# Designing a Minibinder Against a Sphingobacterium DUF7674 Family Protein

Target, a DUF7674 family protein from Sphingobacterium: MKEEFLDEDYRDSITFQMGRFKRFIQQAIAKNDLNAFDVMVDFLTKNLPLVDKRVQNAVYLSFLGKLDFSENPDLKKRLGQHLGEAYTDIENYNNSPRNNRGTE

Starting binder: MIEELRRLLRKLIEKAEKENNVPIAGQVPFLKIIVDDIERRAREAAGRSPDNIDEFLDERDRETLERIRALAEALEEYFKRLQ

The two are predicted to dock like this:
Amino acid sequence: MKEEFLDEDYRDSITFQMGRFKRFIQQAIAKNDLNAFDVMVDFLTKNLPLVDKRVQNAVYLSFLGKLDFSENPDLKKRLGQHLGEAYTDIENYNNSPRNNRGTE
Amino acid sequence: MIEELRRLLRKLIEKAEKENNVPIAGQVPFLKIIVDDIERRAREAAGRSPDNIDEFLDERDRETLERIRALAEALEEYFKRLQ
């Protein structure tokens, strides 16, 4: 049985690669590079189902939810239906103090 | 097959870092995530004797690795044209 605390190699590999992936897309957002953004979005949409749910959740929470569209907000519309809905759900969850504490 | 693909993707990651301002190069890190996840699944199916985990790939994962290899080769060709 492997030590749980020594999982840094696995965490660093996934976290590190996800950070690299995010940086490339964030650069496309910052430059308003529609072609590069669309290519990356299409790639993600087609290939996200190829990983298990744990990795998918990490992509949603640690990558998709952390994209910054403030420089070019219209690019949010180009995420497509699946990723766009997921982004909006994360954005609503994070920006709703009442939902963070539960219901009224 | 998995080990050879991992070596190819590692080389491509290094090339992608040198081409830092090419957004398409960002695909390589995610391809590595997919391959690592497939390897984990195959190792779990193989148990503690992972001498040849390729035999424990299911059909879907085998097809996925074939697609990833083709994509990695296309990206390698793309990087050559950027030089």
């Amino acid at each position: 049985m492997k030590e749980e605390f020594l999982d840094e190699d696995y965490r660093d590999s996934i976290t590190f690669q996800m950070g690299r992936f995010k940086r490339f897309i964030q650069q496309a957002i910052a430059k308003n590079d529609l072609n590069a953004f669309d290519v990356m979005v299409d790639f993600l949409t087609k290939n996200l189902p190829l990983v298990d749910k744990r990795v998918q959740n990490a992509v949603y929470l640690s990558f998709l939810g952390k994209l910054d569209f403030s420089e070019n907000p219209d690019l949010k519309k180009r995420l497509g239906q699946h990723l766009g809905e997921a982004y909006t759900d994360i954005e609503n969850y994070n920006n709703s103090p009442r939902n963070n504490r539960g219901t009224e | 097959m998995i080990e050879e693909l991992r070596r190819l993707l590692r080389k491509l990651i290094e090339k992608a870092e040198k081409e830092n301002n090419v957004p398409i190069a960002g695909q390589v890190p995610f391809l590595k995530i997919i391959v690592d996840d497939i390897e984990r699944r195959a190792r779990e199916a193989a148990g503690r004797s992972p001498d040849n985990i390729d035999e424990f790939l299911d059909e879907r994962d085998r097809e996925t690795l074939e697609r990833i290899r083709a994509l990695a080769e296309a990206l390698e060709e793309y990087f050559k044209r950027l030089q």

All structures and binding outcomes described here were predicted by computation rather than measured.

## Asn20Gly, Pro29Ala, Pro50Val and Phe56Lys

The first candidate changed three loop residues with little or no target contact, plus Pro29 in the binder's second helix, which lay against target Gln17 and Arg20. What these mutations did to predicted binding was weaken it. Ala29 only grazed target Phe21, and the new loop residues made no lasting contact. With four simultaneous changes, the cause was unclear. The starting binder remained the working design.

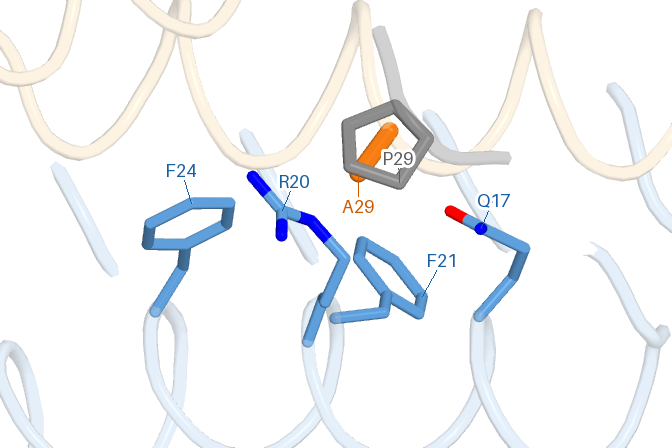
Pro29Ala near target Gln17, Arg20, Phe21 and Phe24, with the old side chain gray, the new one orange and target residues blue. Only one of the repeated predictions is pictured each time, with dashes for its possible hydrogen bonds; the discussion ignores those that don't recur across predictions.

## Gly26Phe and Asp37Ser

In the second helix, Gly26 skimmed target Phe21, Phe24 and Met40. Binder Asp37 touched target Val51 and hydrogen-bonded to the backbone of Asp52, despite their shared charge. The consequence of this pair was worse predicted binding, and it was dropped. Phe26 nestled among target Phe21, Phe24, Val39, Met40 and Phe43, and Ser37 hydrogen-bonded to Asp52. However, binder Phe30 lost target Val59, so the added ring may have disturbed the neighboring fit.

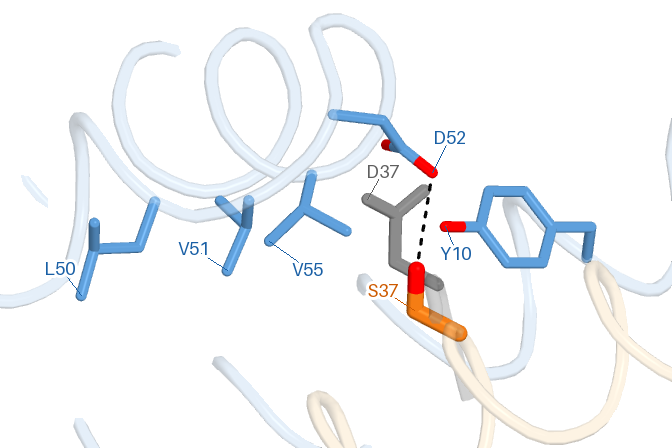
Asp37Ser beside target Val51, Asp52 and Val55.

## Val22Ile and Gln27Arg

Early in the same helix, Val22 scarcely reached target Phe24, while binder Gln27 rested on target Phe43. Computed binding improved over the working design, and both mutations were carried forward. Ile22 reached target Phe24, Gln27, Ala28 and Ala36, and Arg27 stayed on Phe43. Binder Arg10 also gained a salt bridge with target Asp12. The larger isoleucine plausibly filled spare room, although neither mutation was tested alone.

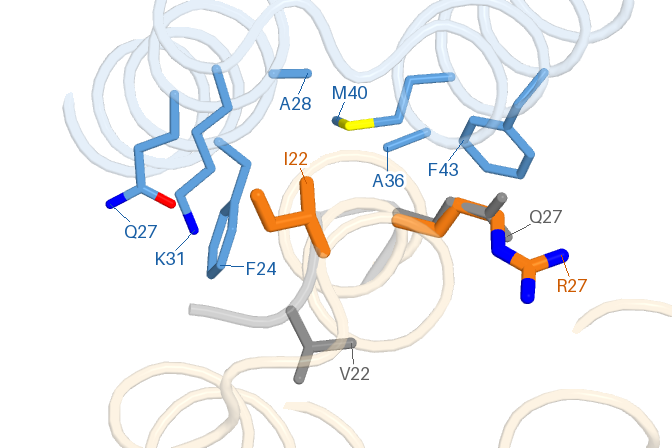
Val22Ile and Gln27Arg with target Phe24, Gln27, Ala28, Ala36 and Phe43.

## Asp36Leu

Binder Asp36, farther along the second helix, now only brushed target Asp12. With Asp36Leu, the binder was predicted to hold the target more tightly, and this candidate became the working design. Leu36 settled against target Ser13 and Ile14. The gain probably came from adding nonpolar packing while removing a negative charge near Asp12.

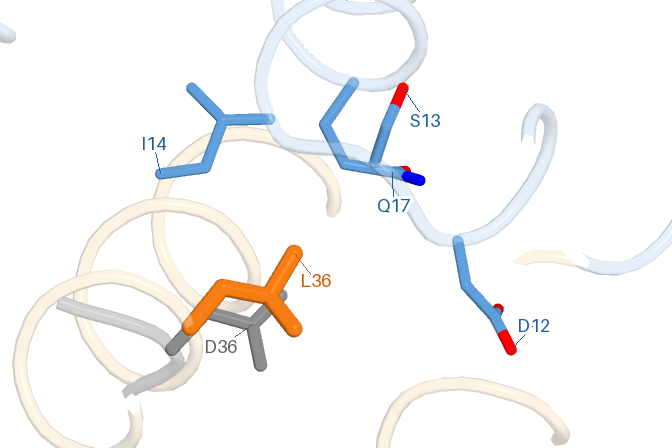
Asp36Leu alongside target Asp12, Ser13, Ile14 and Gln17.

## Pro23Arg and Leu36Gly

Binder Pro23 sat against target Ala36 and Val39, and Leu36 covered target Ser13 and Ile14. Modelled engagement of the target waned sharply, and the candidate was discarded. Arg23 kept only Ala36, while Gly36 made no stable contact. Glycine removed the leucine's packing and tends to loosen helices, but the arginine may also have suited its nonpolar surroundings poorly.

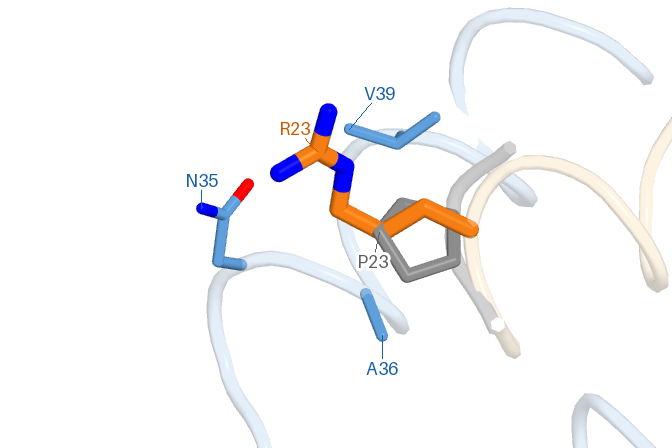
Pro23Arg near target Asn35, Ala36 and Val39.

## Asp37Glu and Arg40Ala

Binder Asp37 touched target Val51, Val55 and the Asp52 backbone. One turn along, binder Arg40 formed a salt bridge with Asp52, though it lay near the like-charged target Arg54. These mutations greatly weakened predicted binding and were not kept. Glu37 retained the backbone hydrogen bond, but Ala40 lost touch with the target. Repulsion between Glu37 and Asp52, no longer offset by the arginine, was a plausible cause.

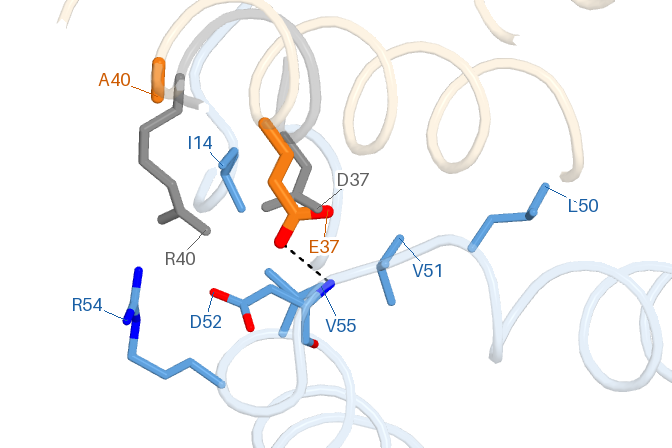
Asp37Glu and Arg40Ala facing target Val51, Asp52, Arg54 and Val55.

## Lys32Glu

Lys32, in the middle of the second helix, touched target Gln17 and formed a salt bridge with Asp12, while sitting near the positive Arg20. Reversing its charge worsened computed binding, so lysine stayed. Glu32 kept only Gln17, and binder Arg6 and Arg10 lost their own bridges to Asp12. Attraction to Asp12 apparently mattered more than repulsion from Arg20.

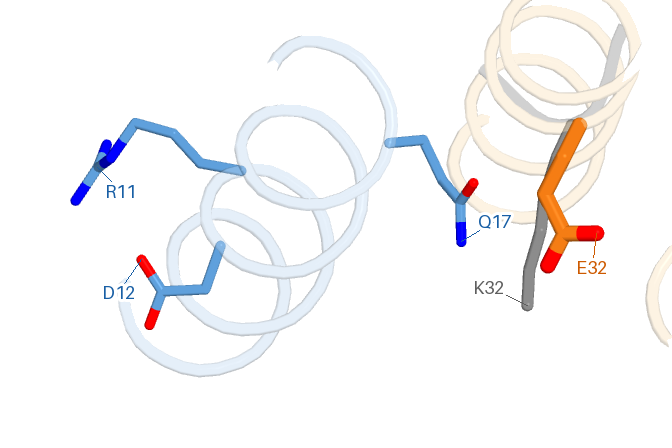
Lys32Glu with target Arg11, Asp12 and Gln17.

## Leu31Tyr and Asp37His

Binder Leu31 leaned on target Phe43, and Asp37 lay against target Val51, Val55 and the Asp52 backbone. Predicted binding deteriorated severely relative to the working design, which was retained. The candidate could not be placed reliably on the target, leaving no new contacts to interpret. Either bulky ring might have crowded the interface.

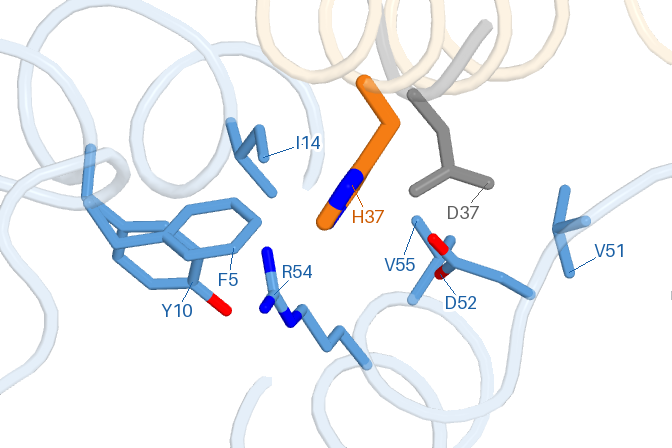
Asp37His near target Val51, Asp52, Arg54 and Val55.

## Arg27Asp and Asp37Asn

Binder Arg27 lay across target Phe43, while Asp37 held its hydrogen bond to the target's Asp52 backbone. With these mutations, the binder appeared in the model to bind far less tightly, and they were set aside. Asp27 still touched Phe43, and Asn37 met Val51 and Asp52 without the hydrogen bond. Binder Ile22 slipped off target Phe24, Gln27 and Ala28. A short, negative side chain may have been a poor partner for the Phe43 ring, though its effect was not isolated.

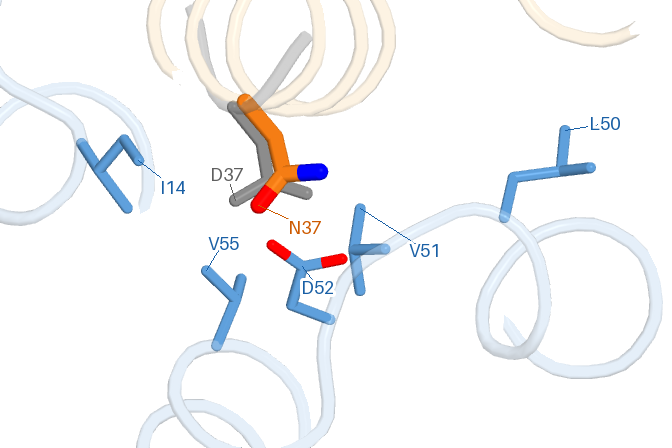
Asp37Asn beside target Val51, Asp52 and Val55.

## Ala25Leu

Ala25, in the binder's second helix, sat against target Phe24. Predicted engagement of the target declined with leucine, so alanine was kept. Leu25 also touched Phe24, but binder Ile22 lost target Ala28 and binder Pro23 lost target Val39. The extra bulk seemed to nudge this end of the helix out of place.

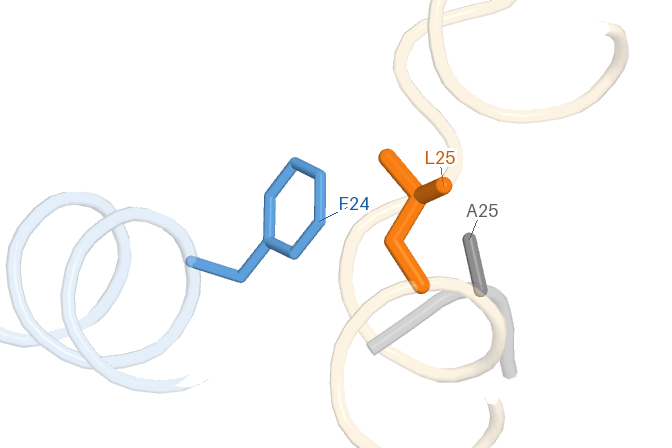
Ala25Leu against target Phe24.

## Ala25Asn and Leu36Ile

Binder Ala25 again faced target Phe24, and Leu36 faced target Ser13 and Ile14. What this pair did to computed binding was weaken it, and neither mutation was adopted. Asn25 stayed on Phe24, while Ile36 kept the leucine's partners and added Asp12. The contacts did not explain the decline, although it was consistent with position 25 preferring a small side chain.

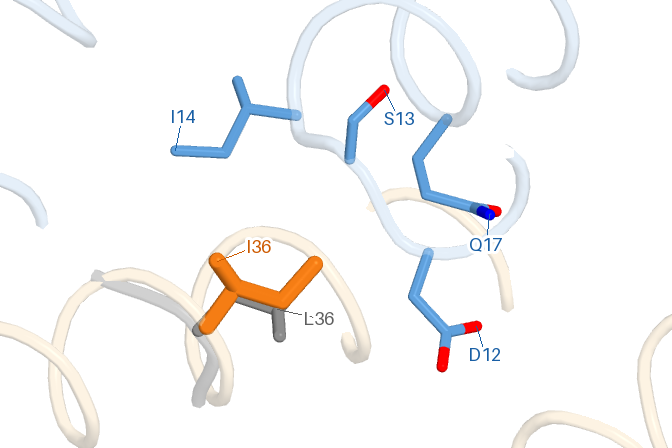
Leu36Ile with target Asp12, Ser13, Ile14 and Gln17.

## Ile13Gly, Pro29Ala, Asp37Asn and Leu65Ala

Ile13, in the binder's first helix, touched target Arg20, and Pro29 contacted target Gln17, Arg20, Phe21 and Phe24. Binder Asp37 remained beside target Asp52, while Leu65 in the third helix had no lasting target contact. Together, the mutations improved predicted binding and were carried into the working design.

Gly13 and Ala65 made no stable contact, and Ala29 rested on Phe21. Asn37 kept target Val51, Val55 and the backbone hydrogen bond, and formed another hydrogen bond with Asp52. Trading repulsion for hydrogen bonding may have helped. Yet Pro29Ala and Asp37Asn had each appeared in a weaker candidate, so neither could be credited alone.

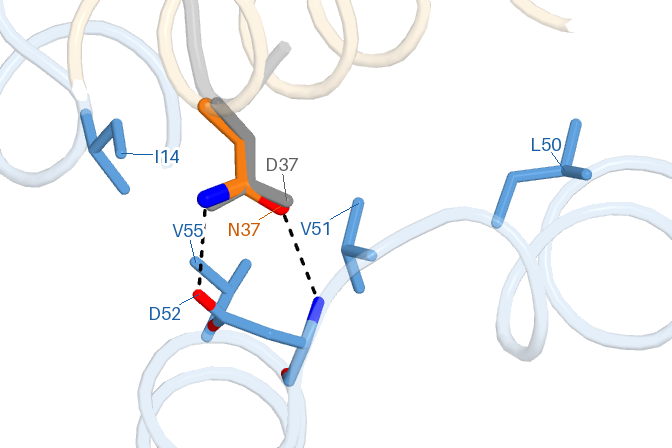
Asp37Asn with target Leu50, Val51, Asp52 and Val55.

## Asn20Glu and Asn37His

Binder Asn20 sat in a loop with no regular target contact, whereas Asn37 touched target Val51 and Val55 and hydrogen-bonded to Asp52. Modelled binding fell far below that of the working design, which stood. Glu20 found no partner. His37 still hydrogen-bonded to Asp52 and touched Val55, but lost Val51 and the backbone bond. Both candidates with histidine here fared badly, suggesting that a ring fitted poorly, though each carried another mutation.

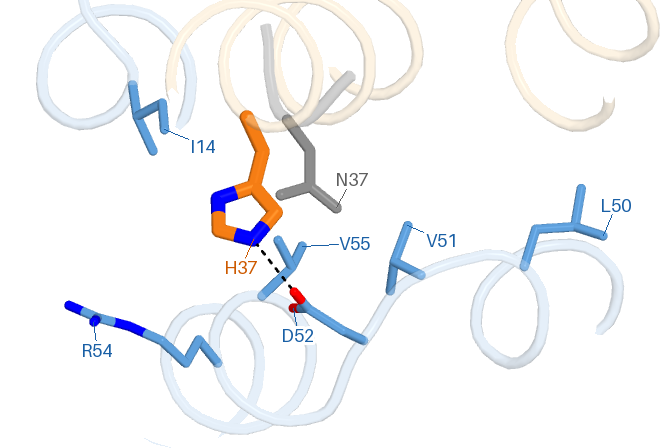
Asn37His facing target Val51, Asp52, Arg54 and Val55.

## Val35Leu and Thr64Val

Val35, in the second helix, had no consistent target contact, and Thr64, in the third, touched target Leu50. With this pair, the binder was expected to bind more tightly, and both mutations were kept. Leu35 remained off the interface, and Val64 stayed on Leu50. Binder Arg60 gained a hydrogen bond to the target's Pro49 backbone, while binder Arg40 lost its bridge to Asp52. Replacing a hydroxyl with a methyl probably suited Leu50, but leucine's greater helix preference could also have contributed.

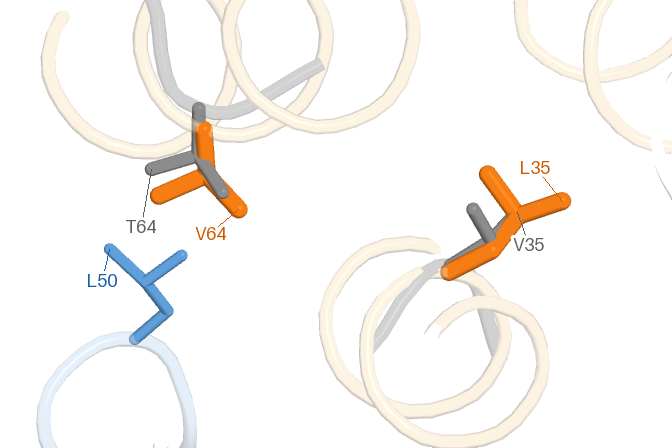
Thr64Val and Val35Leu, shown with target Leu50.

## Leu71Ile

Leu71, in the binder's third helix, contacted target Phe43. Predicted engagement of the target persisted essentially unchanged, and leucine was retained. Ile71 also met Phe43, although binder Val64 lost target Leu50. The site seemed to accept either aliphatic shape.

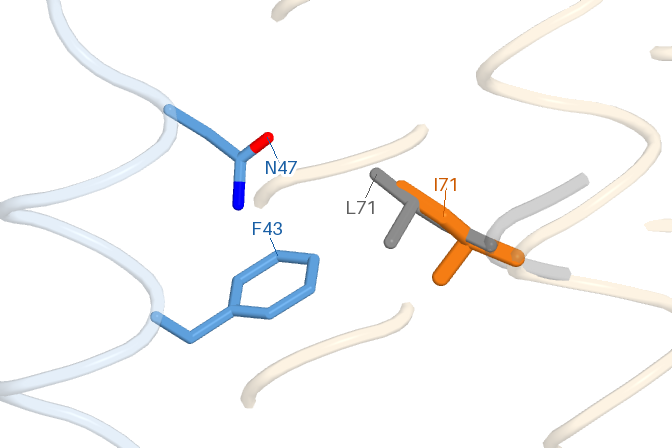
Leu71Ile near target Phe43 and Asn47.

## Pro23Phe and Leu36His

Binder Pro23 fitted against target Ala36 and Val39, and Leu36 against target Asp12, Ser13 and Ile14. These mutations weakened predicted binding drastically and were rejected. Phe23 touched target Asn35 and Ala36 but lost Val39, while His36 gave up the leucine's partners for target Tyr10. Losing the close fit at either site could have been responsible.

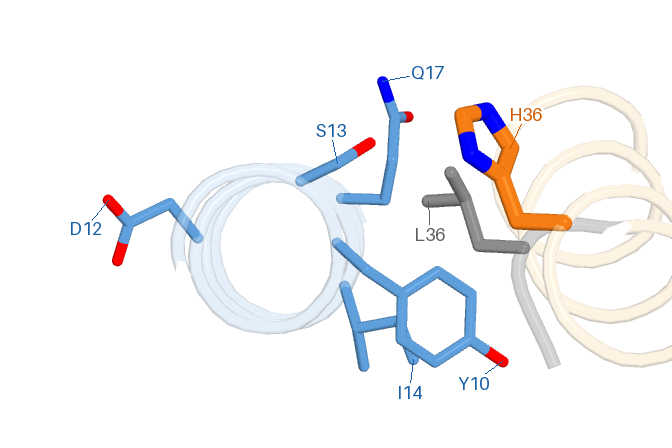
Leu36His among target Tyr10, Asp12, Ser13 and Ile14.

## Phe30Lys

Phe30, in the binder's second helix, was enclosed by target Phe21, Phe43, Leu44, Asn47 and Leu48. The consequence of Phe30Lys was far worse computed binding, and phenylalanine stayed. No trustworthy bound arrangement emerged. Lysine probably could neither fill this largely hydrophobic pocket nor be buried there without a heavy cost for its charge.

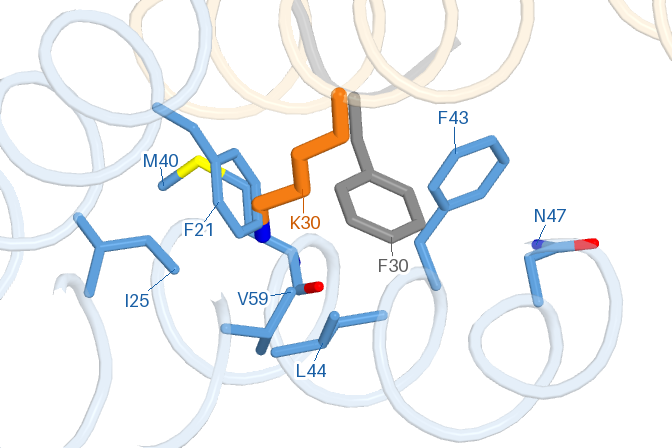
Phe30Lys, laid onto the earlier design's pose, with target Phe21, Phe43, Leu44, Asn47 and Val59.

## The Final Design

The best design overall was the candidate that introduced Val35Leu and Thr64Val. It also carried Ile13Gly, Val22Ile, Gln27Arg, Pro29Ala, Asp36Leu, Asp37Asn and Leu65Ala. Its interface was modelled with confidence, and its predicted binding was far better than that of the starting binder.

Final binder: MIEELRRLLRKLGEKAEKENNIPIAGRVAFLKIILLNIERRAREAAGRSPDNIDEFLDERDREVAERIRALAEALEEYFKRLQ

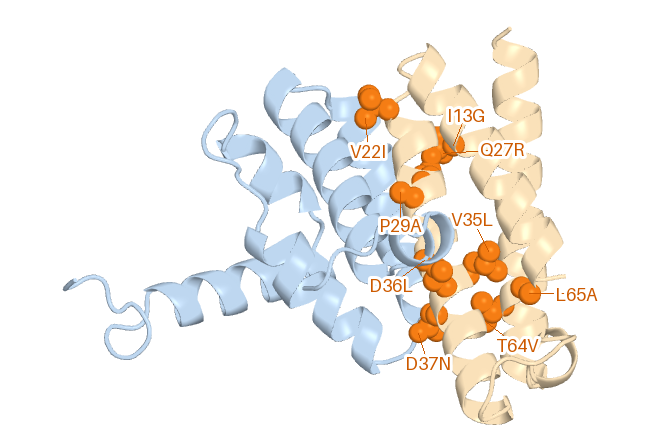
The final complex, with the target pale blue, the binder pale orange and side chains that differ from the start as orange spheres.

## What This Target Wants from a Binder

The predictions favored an interface carried mainly by the binder's second helix, with aromatic Phe30 anchored among target Phe21, Phe43 and Leu44. Around it, binder Ile22, Pro23, Ala25 and Ala29 fitted the nonpolar surface spanning target Phe21, Phe24, Ala36, Val39 and Met40. Binder Arg27, Leu31 and Leu71 covered target Phe43, with isoleucine about as good at position 71. Binder Ile33 met target Met18, while Ile34 and Val64 supplied aliphatic packing on target Leu50.

Single mutations gave the firmest support to phenylalanine at binder position 30, leucine at 36 against target Ser13 and Ile14, a small residue at 25, and lysine over glutamate at 32. Neutral Asn37 beside target Val51 and Asp52 was favored only in combination.

The predictions argued against burying a charge at position 30, enlarging position 25, and placing acidic side chains near target Asp12. More tentatively, they disfavored replacing Pro23, an acid at 27, glycine or histidine at 36, and rings at 26, 31 or 37.